Scientist: The target is a cold shock domain-containing protein from Actinomycetes, and the binder is a nanobody.

Target sequence: MTRGIVKFWKAEKGWGAISSAALPPGRDAFGHVSEVVATGYRTLEEGDEVEFDLVEQKQDSFDYVALDIRKL

Starting nanobody: QVQLVETGGGLVQAGGSLRLSCATSGFTSGFIYAGWYRQAPGKERELVASISENGYINYADSVKGRFTISRDNAKNTISLEMNSLKPDDTAVYYCNIDLAADYLADNWGQGTQVTVSS

A model of the two together, with the target as the first chain:
């Protein structure tokens, strides 16, 4: 599990970016609402601290994807 | 200049089908996210379907099983295949994209009218 901070979240669209010390400088992970582990509230906000599984996907605009995102 | 042009709208009888296309141009970066939204008179704009660059797809519950979003990266188009149309699907349909280079900018098309008669 990797820890990070939601850099921004587009609630209407259901995606955003997550920053983490585990990523190279200037790189963020792509987060999708379908990956948010819900206990009732399936959205995120800028500044939320989260825990997630980090996966590298080199052919996207983001090189990294956050899976199973849990708000802390 | 980013440009989005929606086509494929029109008048159709209930139970019919339409295919919407969104032609995109005027940018050099890839898409992060693209979607179709709709707005009926007197209602808020709502998400219909979306697709991310890395393949996440989301549908509004009201259209699941009837609508299919697709993306053709070679042609820079985003399409919405709409089957089993209902009068409640009547709305202006808008294409929207988020670009990797400026994902804070909101890029919307002009809209295309879909009217489903009973």
């Amino acid at each position: 599990m990797t820890r990070g901070i939601v850099k921004f979240w587009k609630a209407e669209k259901g995606w955003g970016a997550i920053s983490s010390a585990a990523l190279p400088p200037g790189r963020d992970a792509f987060g999708h609402v379908s990956e948010v582990v819900a206990t009732g509230y399936r959205t995120l906000e800028e500044g939320d601290e989260v825990e997630f599984d980090l996966v590298e996907q080199k052919q996207d605009s983001f090189d990294y994807v956050a899976l199973d995102i849990r708000k802390l | 200049q980013v440009q989005l042009v929606e086509t494929g709208g029109g008048l159709v009888q209930a139970g019919g089908s339409l295919r919407l296309s969104c032609a995109t141009s005027g940018f050099t970066s890839g898409f992060i996210y693209a979607g179709w939204y709709r707005q009926a008179p007197g209602k808020e704009r709502e998400l219909v379907a979306s697709i991310s660059e890395n393949g996440y797809i989301n549908y509004a519950d009201s259209v699941k099983g009837r609508f299919t979003i697709s993306r053709d990266n070679a042609k820079n188009t985003i399409s919405l295949e709409m089957n089993s149309l209902k009068p409640d699907d009547t709305a202006v349909y808008y294409c929207n994209i988020d670009l990797a280079a400026d994902y804070l900018a909101d890029n919307w098309g002009q809209g295309t009218q879909v009217t489903v008669s009973s």

Nothing here is measured in a lab: a structure prediction model supplies every pose, and its own rating of the interface decides each effect.

Scientist: The first mutant is L104E, in the binder's CDR3, counting straight along the chain. Leu104 only grazes the target's Lys10. What does a negative charge do there?

Colleague: The modelled interface holds level, so the starting design remains the incumbent. Glu104 settles into no steady contact with the target, even with Lys10 nearby. Probably little changes because Leu104 contributes so little to begin with.

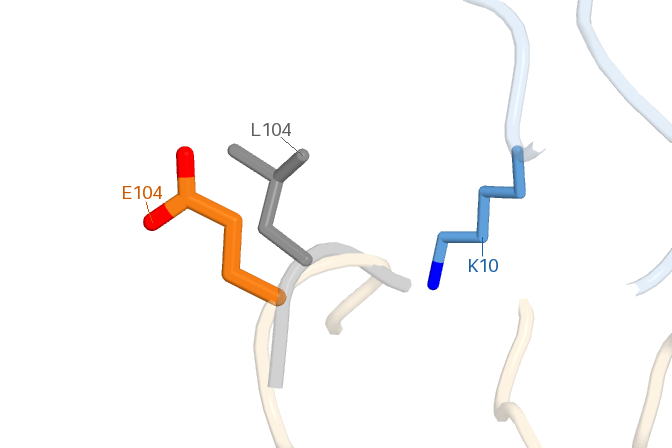
Close-up of L104E beside the target's Lys10, with the old side chain in gray, the new one in orange and the target in blue. These views use one predicted model apiece and draw its polar contacts as dashes; the text counts only contacts that most of the models share.

Scientist: Now N54S/N96I. Asn54, in CDR2, packs against the target's Phe30, while Asn96, in CDR3, hydrogen-bonds to the target's Lys13. How does the pair fare?

Colleague: The modelled interface deteriorates, and the starting design stays. The prediction is too uncertain to read new contacts from. Isoleucine cannot replace the side-chain hydrogen bond to Lys13, which may contribute, but the two substitutions are not separated.

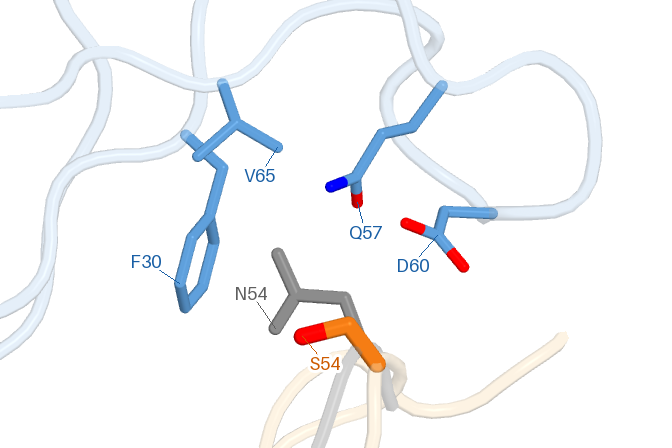
Close-up of N54S, laid onto the earlier design's pose, with the target's Phe30, Gln57, Asp60 and Val65.

Scientist: Next is E53R/Y103I. Glu53, in CDR2, hydrogen-bonds to the target's Ser61 but sits near Asp60, a like charge. Tyr103, in CDR3, packs on the target's Phe8 and Trp15, and its backbone hydrogen-bonds to Lys10. Does arginine ease the repulsion?

Colleague: Any relief doesn't show: the modelled interface deteriorates and the incumbent is unchanged. Again the pose is too unsure to list contacts. Y103I removes an aromatic ring that sits against Phe8 and Trp15, a plausible cost, though E53R could be equally responsible.

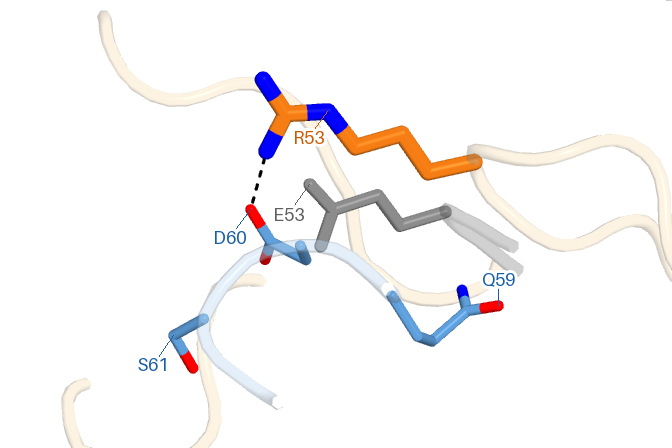
Close-up of E53R with the target's Gln59, Asp60 and Ser61.

Scientist: Then S29H/N54F. Ser29, in CDR1, has no steady contact with the target, and Asn54 packs only on Phe30. What happens with two larger rings?

Colleague: The modelled interface improves, so this mutant becomes the incumbent, carrying both substitutions. Phe54 still packs on Phe30 and now also reaches the target's Gln57, Gln59, Phe62 and Val65. Glu53 gains a hydrogen bond to the backbone of Phe62. His29 finds no steady contact, so the larger nonpolar surface of Phe54 is the likelier source of the gain, though S29H is never tested alone.

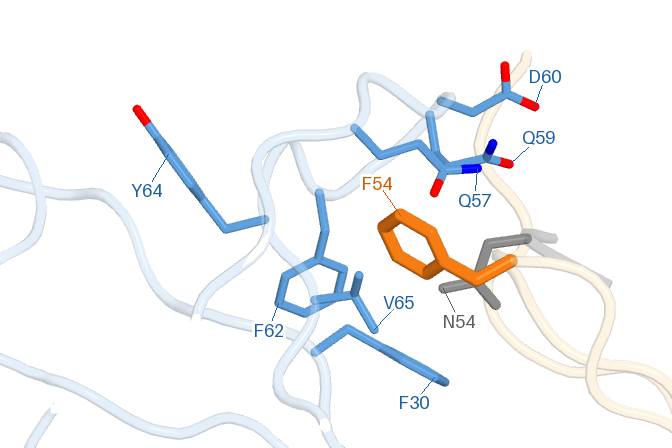
Close-up of N54F with the target's Phe30, Gln57, Gln59, Asp60, Phe62, Tyr64 and Val65.

Scientist: On that background comes a single substitution, Y56L, in CDR2. Tyr56 packs on the target's Phe30, His32 and Glu35 and hydrogen-bonds to Glu35. Is a greasy side chain enough?

Colleague: No, the modelled interface deteriorates, and the S29H/N54F design stays. Leu56 keeps packing on all three residues but cannot make the hydrogen bond to Glu35. With only one substitution, the loss belongs to position 56, and the missing hydroxyl is a reasonable suspect.

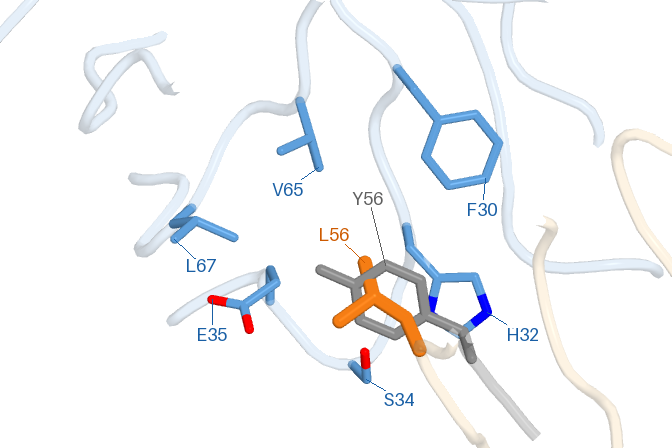
Close-up of Y56L with the target's Phe30, His32, Ser34, Glu35, Val65 and Leu67.

Scientist: What about S52G/D98L? Ser52, in CDR2, lightly touches the target's Phe30 and His32. Asp98, in CDR3, forms salt bridges with the target's Lys10 and Lys13 and a hydrogen bond to Trp15.

Colleague: The modelled interface deteriorates heavily, and the incumbent stands. No dependable pose emerges for the new side chains. Leucine has no charge to pair with two lysines, so D98L probably accounts for much of the drop, but S52G came along with it.

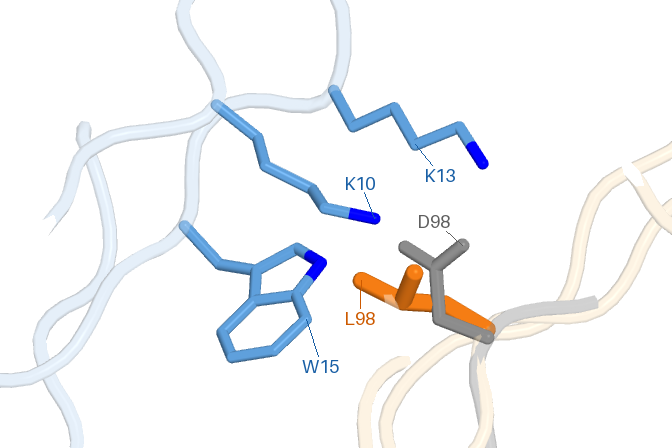
Close-up of D98L, laid onto the earlier design's pose, with the target's Lys10, Lys13 and Trp15.

Scientist: Staying in CDR3, L104Y/D106T. Leu104 still just brushes Lys10, and Asp106 has a salt bridge with the target's Lys13. Does the trade pay?

Colleague: It comes out even, so the incumbent is kept. Tyr104 packs on the target's Phe8, and Thr106 replaces the salt bridge with a hydrogen bond to Lys13. Neighbouring Tyr103 shifts too, leaving Trp15 for Ala17, Asp28 and Phe62. Gains and losses may simply offset each other.

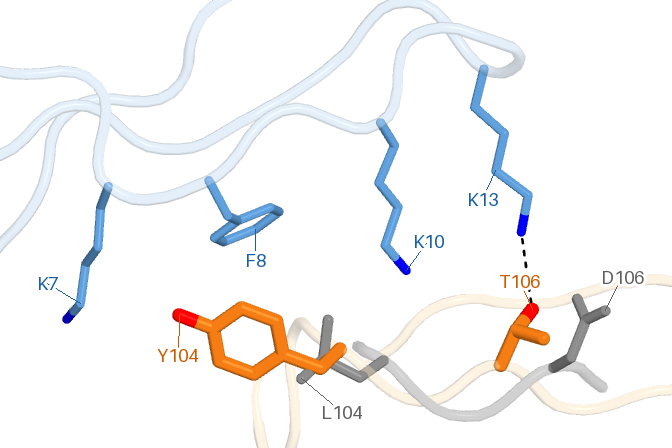
Close-up of L104Y and D106T with the target's Lys7, Phe8, Lys10 and Lys13.

Scientist: Consider Y33N/Y56A. Tyr33, in CDR1, packs on the target's Lys13 and Trp15; Tyr56 has the contacts with Phe30, His32 and Glu35 described before.

Colleague: The modelled interface deteriorates, and the incumbent holds. Asn33 keeps only Trp15, and Ala56 only His32. The binder's framework picks up contacts with the target's Glu12, including a salt bridge from Arg45, without making up the difference. Two aromatic rings are gone, which likely matters, but their shares can't be divided.

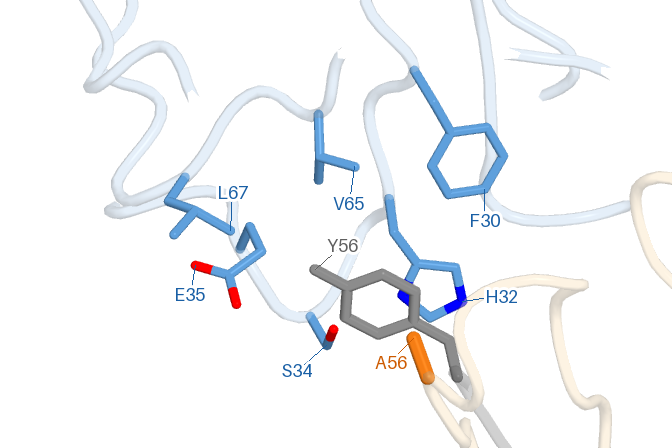
Close-up of Y56A with the target's Phe30, His32, Ser34, Glu35, Val65 and Leu67.

Scientist: And E53L/Y56F? Glu53 now hydrogen-bonds to Ser61 and to the backbone of the target's Asp60, Ser61 and Phe62. The second substitution keeps the ring of Tyr56 but drops its hydroxyl.

Colleague: The modelled interface deteriorates, with no change of incumbent. Leu53 packs on Phe30, Gln59, Asp60 and Phe62, and Phe56 retains its old packing and adds Val65. So packing survives while the hydrogen bonds from both side chains vanish, which suggests that polar contacts count here, without showing which loss weighs more.

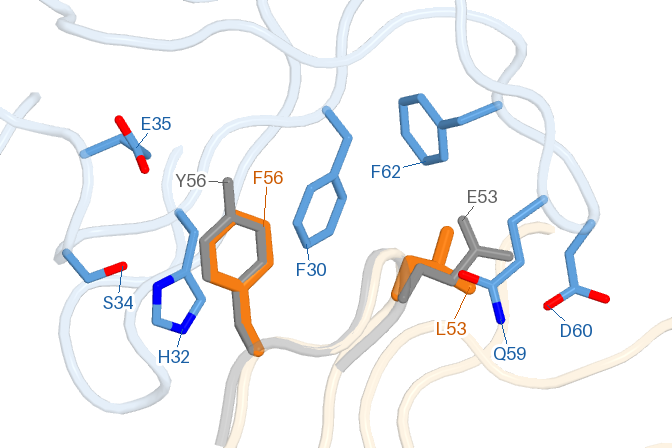
Close-up of E53L and Y56F with the target's Phe30, His32, Ser34, Glu35, Gln59, Asp60 and Phe62.

Scientist: Try F54Q/L104W. Phe54 covers Phe30, Gln57, Gln59, Phe62 and Val65, whereas Leu104 barely meets Lys10.

Colleague: No real difference: the modelled interface stays level and so does the incumbent. Gln54 retreats to Phe30 alone, while Trp104 packs on Phe8 and Lys10. The new aromatic contact may compensate for the lost one, but the pair can't prove it.

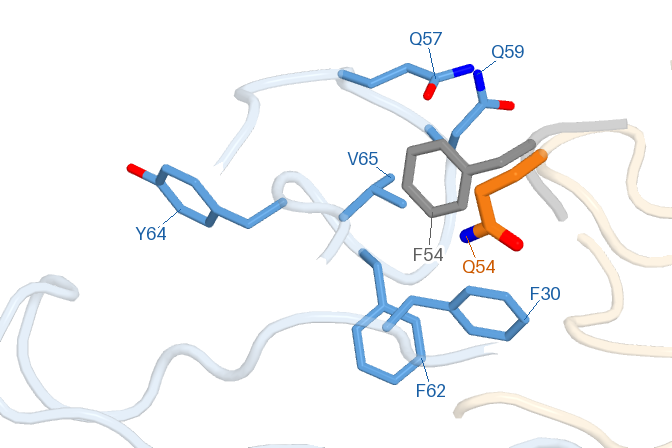
Close-up of F54Q with the target's Phe30, Gln57, Gln59, Phe62, Tyr64 and Val65.

Scientist: F54L/Y56N changes two CDR2 neighbours. Phe54 has that same broad patch, and Tyr56 its packing plus the hydrogen bond to Glu35. Can smaller side chains manage?

Colleague: The modelled interface deteriorates sharply, and the incumbent remains. The new contacts can't be read with confidence. Losing both rings beside Phe30 is a likely factor, with no way to apportion it.

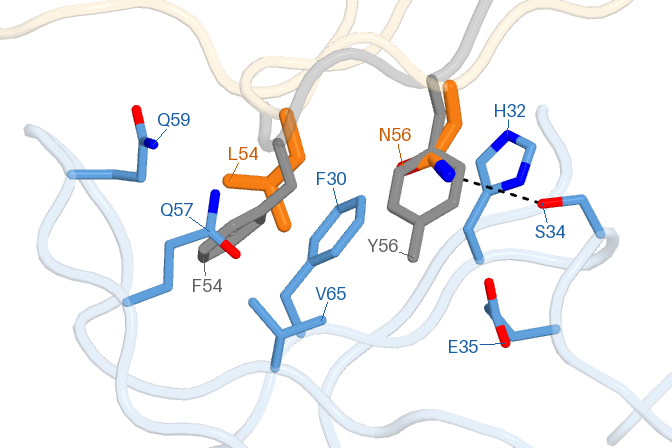
Close-up of F54L and Y56N with the target's Phe30, His32, Ser34, Glu35, Gln57, Gln59 and Val65.

Scientist: I32V/L104E brings back an earlier substitution. Ile32, in CDR1, packs on the target's Trp15, Phe30, Ser61 and Phe62. Leu104 is the residue that scarcely touches Lys10.

Colleague: The modelled interface improves, and both substitutions join the incumbent. Val32 keeps Trp15, Phe30 and Phe62 but leaves Ser61; Glu104 again has no steady contact. Elsewhere, Ala100 in CDR3 now packs on Phe62, while Asp106 loses its salt bridge with Lys13. L104E alone was neutral on the starting design, which points towards I32V, perhaps through a better fit of the smaller side chain. The background differs, though, so that stays tentative.

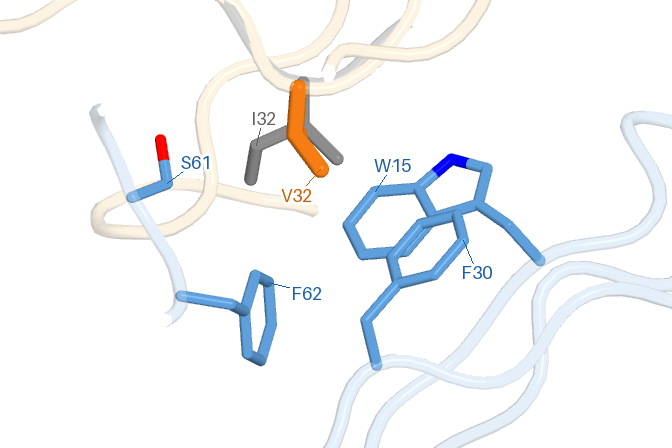
Close-up of I32V with the target's Trp15, Phe30, Ser61 and Phe62.

Scientist: S52T stands alone. Ser52 packs on the target's Phe30. Does one extra methyl group register?

Colleague: It does: the modelled interface improves, and S52T is carried forward. Thr52 packs on the same Phe30. The contact list is unchanged, so the added methyl's nonpolar surface is only a probable explanation, but the effect itself belongs to this substitution.

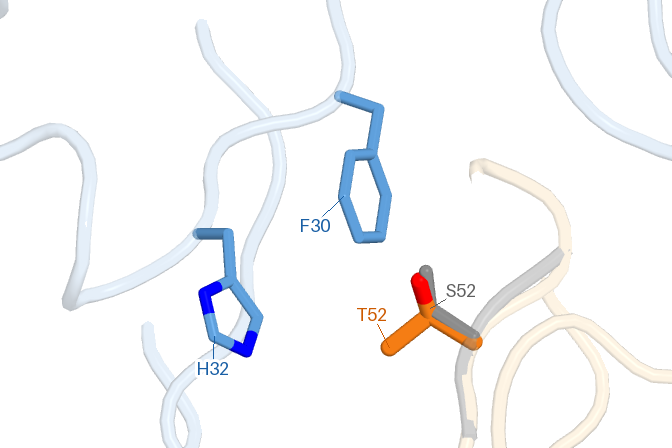
Close-up of S52T with the target's Phe30 and His32.

Scientist: Now G30V/A105G. Gly30, in CDR1, uses its backbone to hydrogen-bond to the target's Ser61, and Ala105, in CDR3, lightly touches Lys10.

Colleague: The modelled interface deteriorates severely, so the incumbent stays. Yet Val30 keeps that backbone hydrogen bond, adds one to Asp60 and packs on Asp60, while Gly105 touches Lys10 as lightly as before. These contacts don't explain the drop.

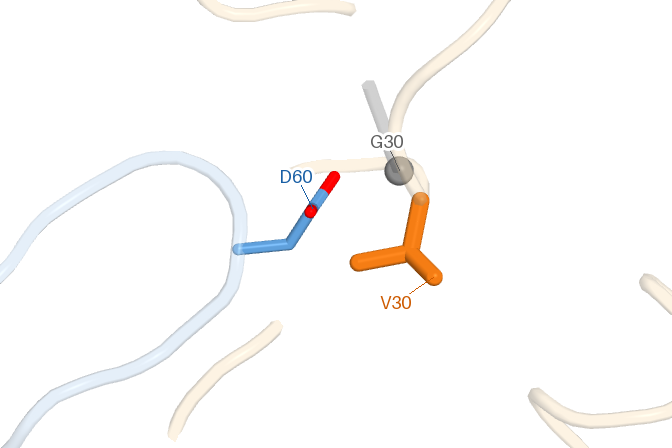
Close-up of G30V with the target's Asp60.

Scientist: Y56K/N96Y puts a positive charge near Glu35. Tyr56 already packs and hydrogen-bonds there, and Asn96 hydrogen-bonds to Lys13. Is a salt bridge better?

Colleague: Lys56 does form the salt bridge, but the modelled interface deteriorates by a wide margin and the incumbent is untouched. Lys56 loses the packing on Phe30. Tyr96 packs on Lys13 and hydrogen-bonds to Lys10, while Asp98 drops its salt bridge with Lys13. A charge seems a poor stand-in for an aromatic ring at position 56, although N96Y may share the blame.

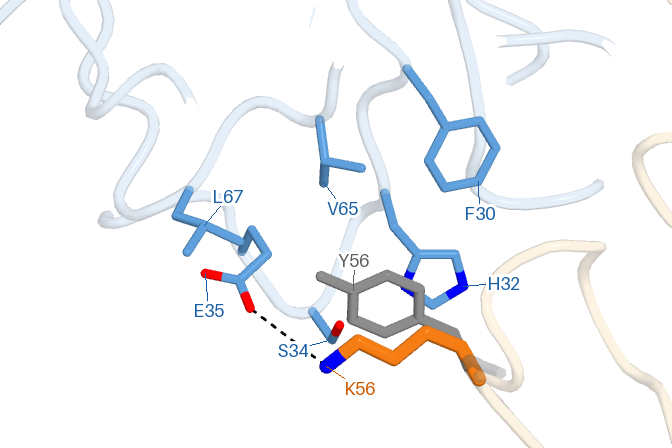
Close-up of Y56K with the target's Phe30, His32, Ser34, Glu35, Val65 and Leu67.

Scientist: And E53Q/F54N? Glu53 hydrogen-bonds to Ser61 and to the backbone of Ser61 and Phe62; Phe54 has its wide patch around Phe30.

Colleague: Another steep decline in the modelled interface, and the incumbent is retained. Gln53 keeps the hydrogen bond to the backbone of Phe62 but loses Ser61. Asn54 packs only on Phe30, with a hydrogen bond to Gln59. Less nonpolar packing at position 54 probably hurts, but E53Q is mixed in.

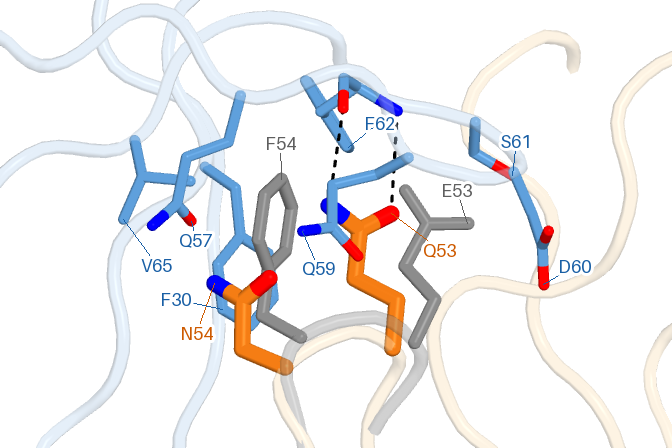
Close-up of E53Q and F54N with the target's Phe30, Gln57, Gln59, Asp60, Ser61, Phe62 and Val65.

Scientist: Which design stands at the end?

Colleague: The one carrying S29H, I32V, S52T, N54F and L104E. Its modelled interface is far better than the starting design's, and its pose is predicted with confidence.

Final nanobody: QVQLVETGGGLVQAGGSLRLSCATSGFTHGFVYAGWYRQAPGKERELVASITEFGYINYADSVKGRFTISRDNAKNTISLEMNSLKPDDTAVYYCNIDLAADYEADNWGQGTQVTVSS

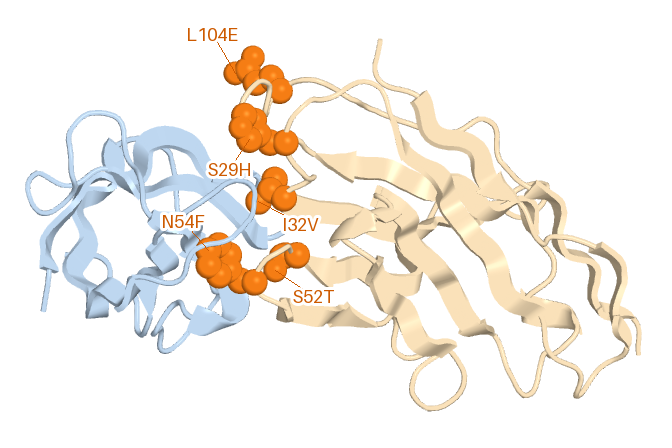
The whole final complex, with the target in pale blue, the binder in pale orange and the side chains that differ from the start as orange spheres.

Scientist: So what does this target want from a binder?

Colleague: The predictions favor nonpolar and aromatic side chains around the target's Phe30, Trp15 and Phe62. Phe54 offers the broadest cover, Val32 a compact nonpolar contact, and Thr52 a small one that helps by itself. Position 56 favors tyrosine, which joins a ring to a hydrogen bond with Glu35: leucine falls short alone, and phenylalanine, alanine, asparagine and lysine all fall short in pairs.

The target's Lys10 and Lys13 favor an acid at position 98, and Asn96 adds a hydrogen bond to Lys13. Glu53 suits the polar stretch around Ser61 despite the nearby Asp60; arginine, leucine and glutamine all do worse there, though always alongside another substitution. Tyr33 and Tyr103 also look worth keeping, on evidence from pairs only.

Position 104 is permissive. What to avoid is stripping the aromatic rings from CDR2, removing the charge at 98, or swapping out Gly30 together with Ala105, a loss the contacts leave unexplained.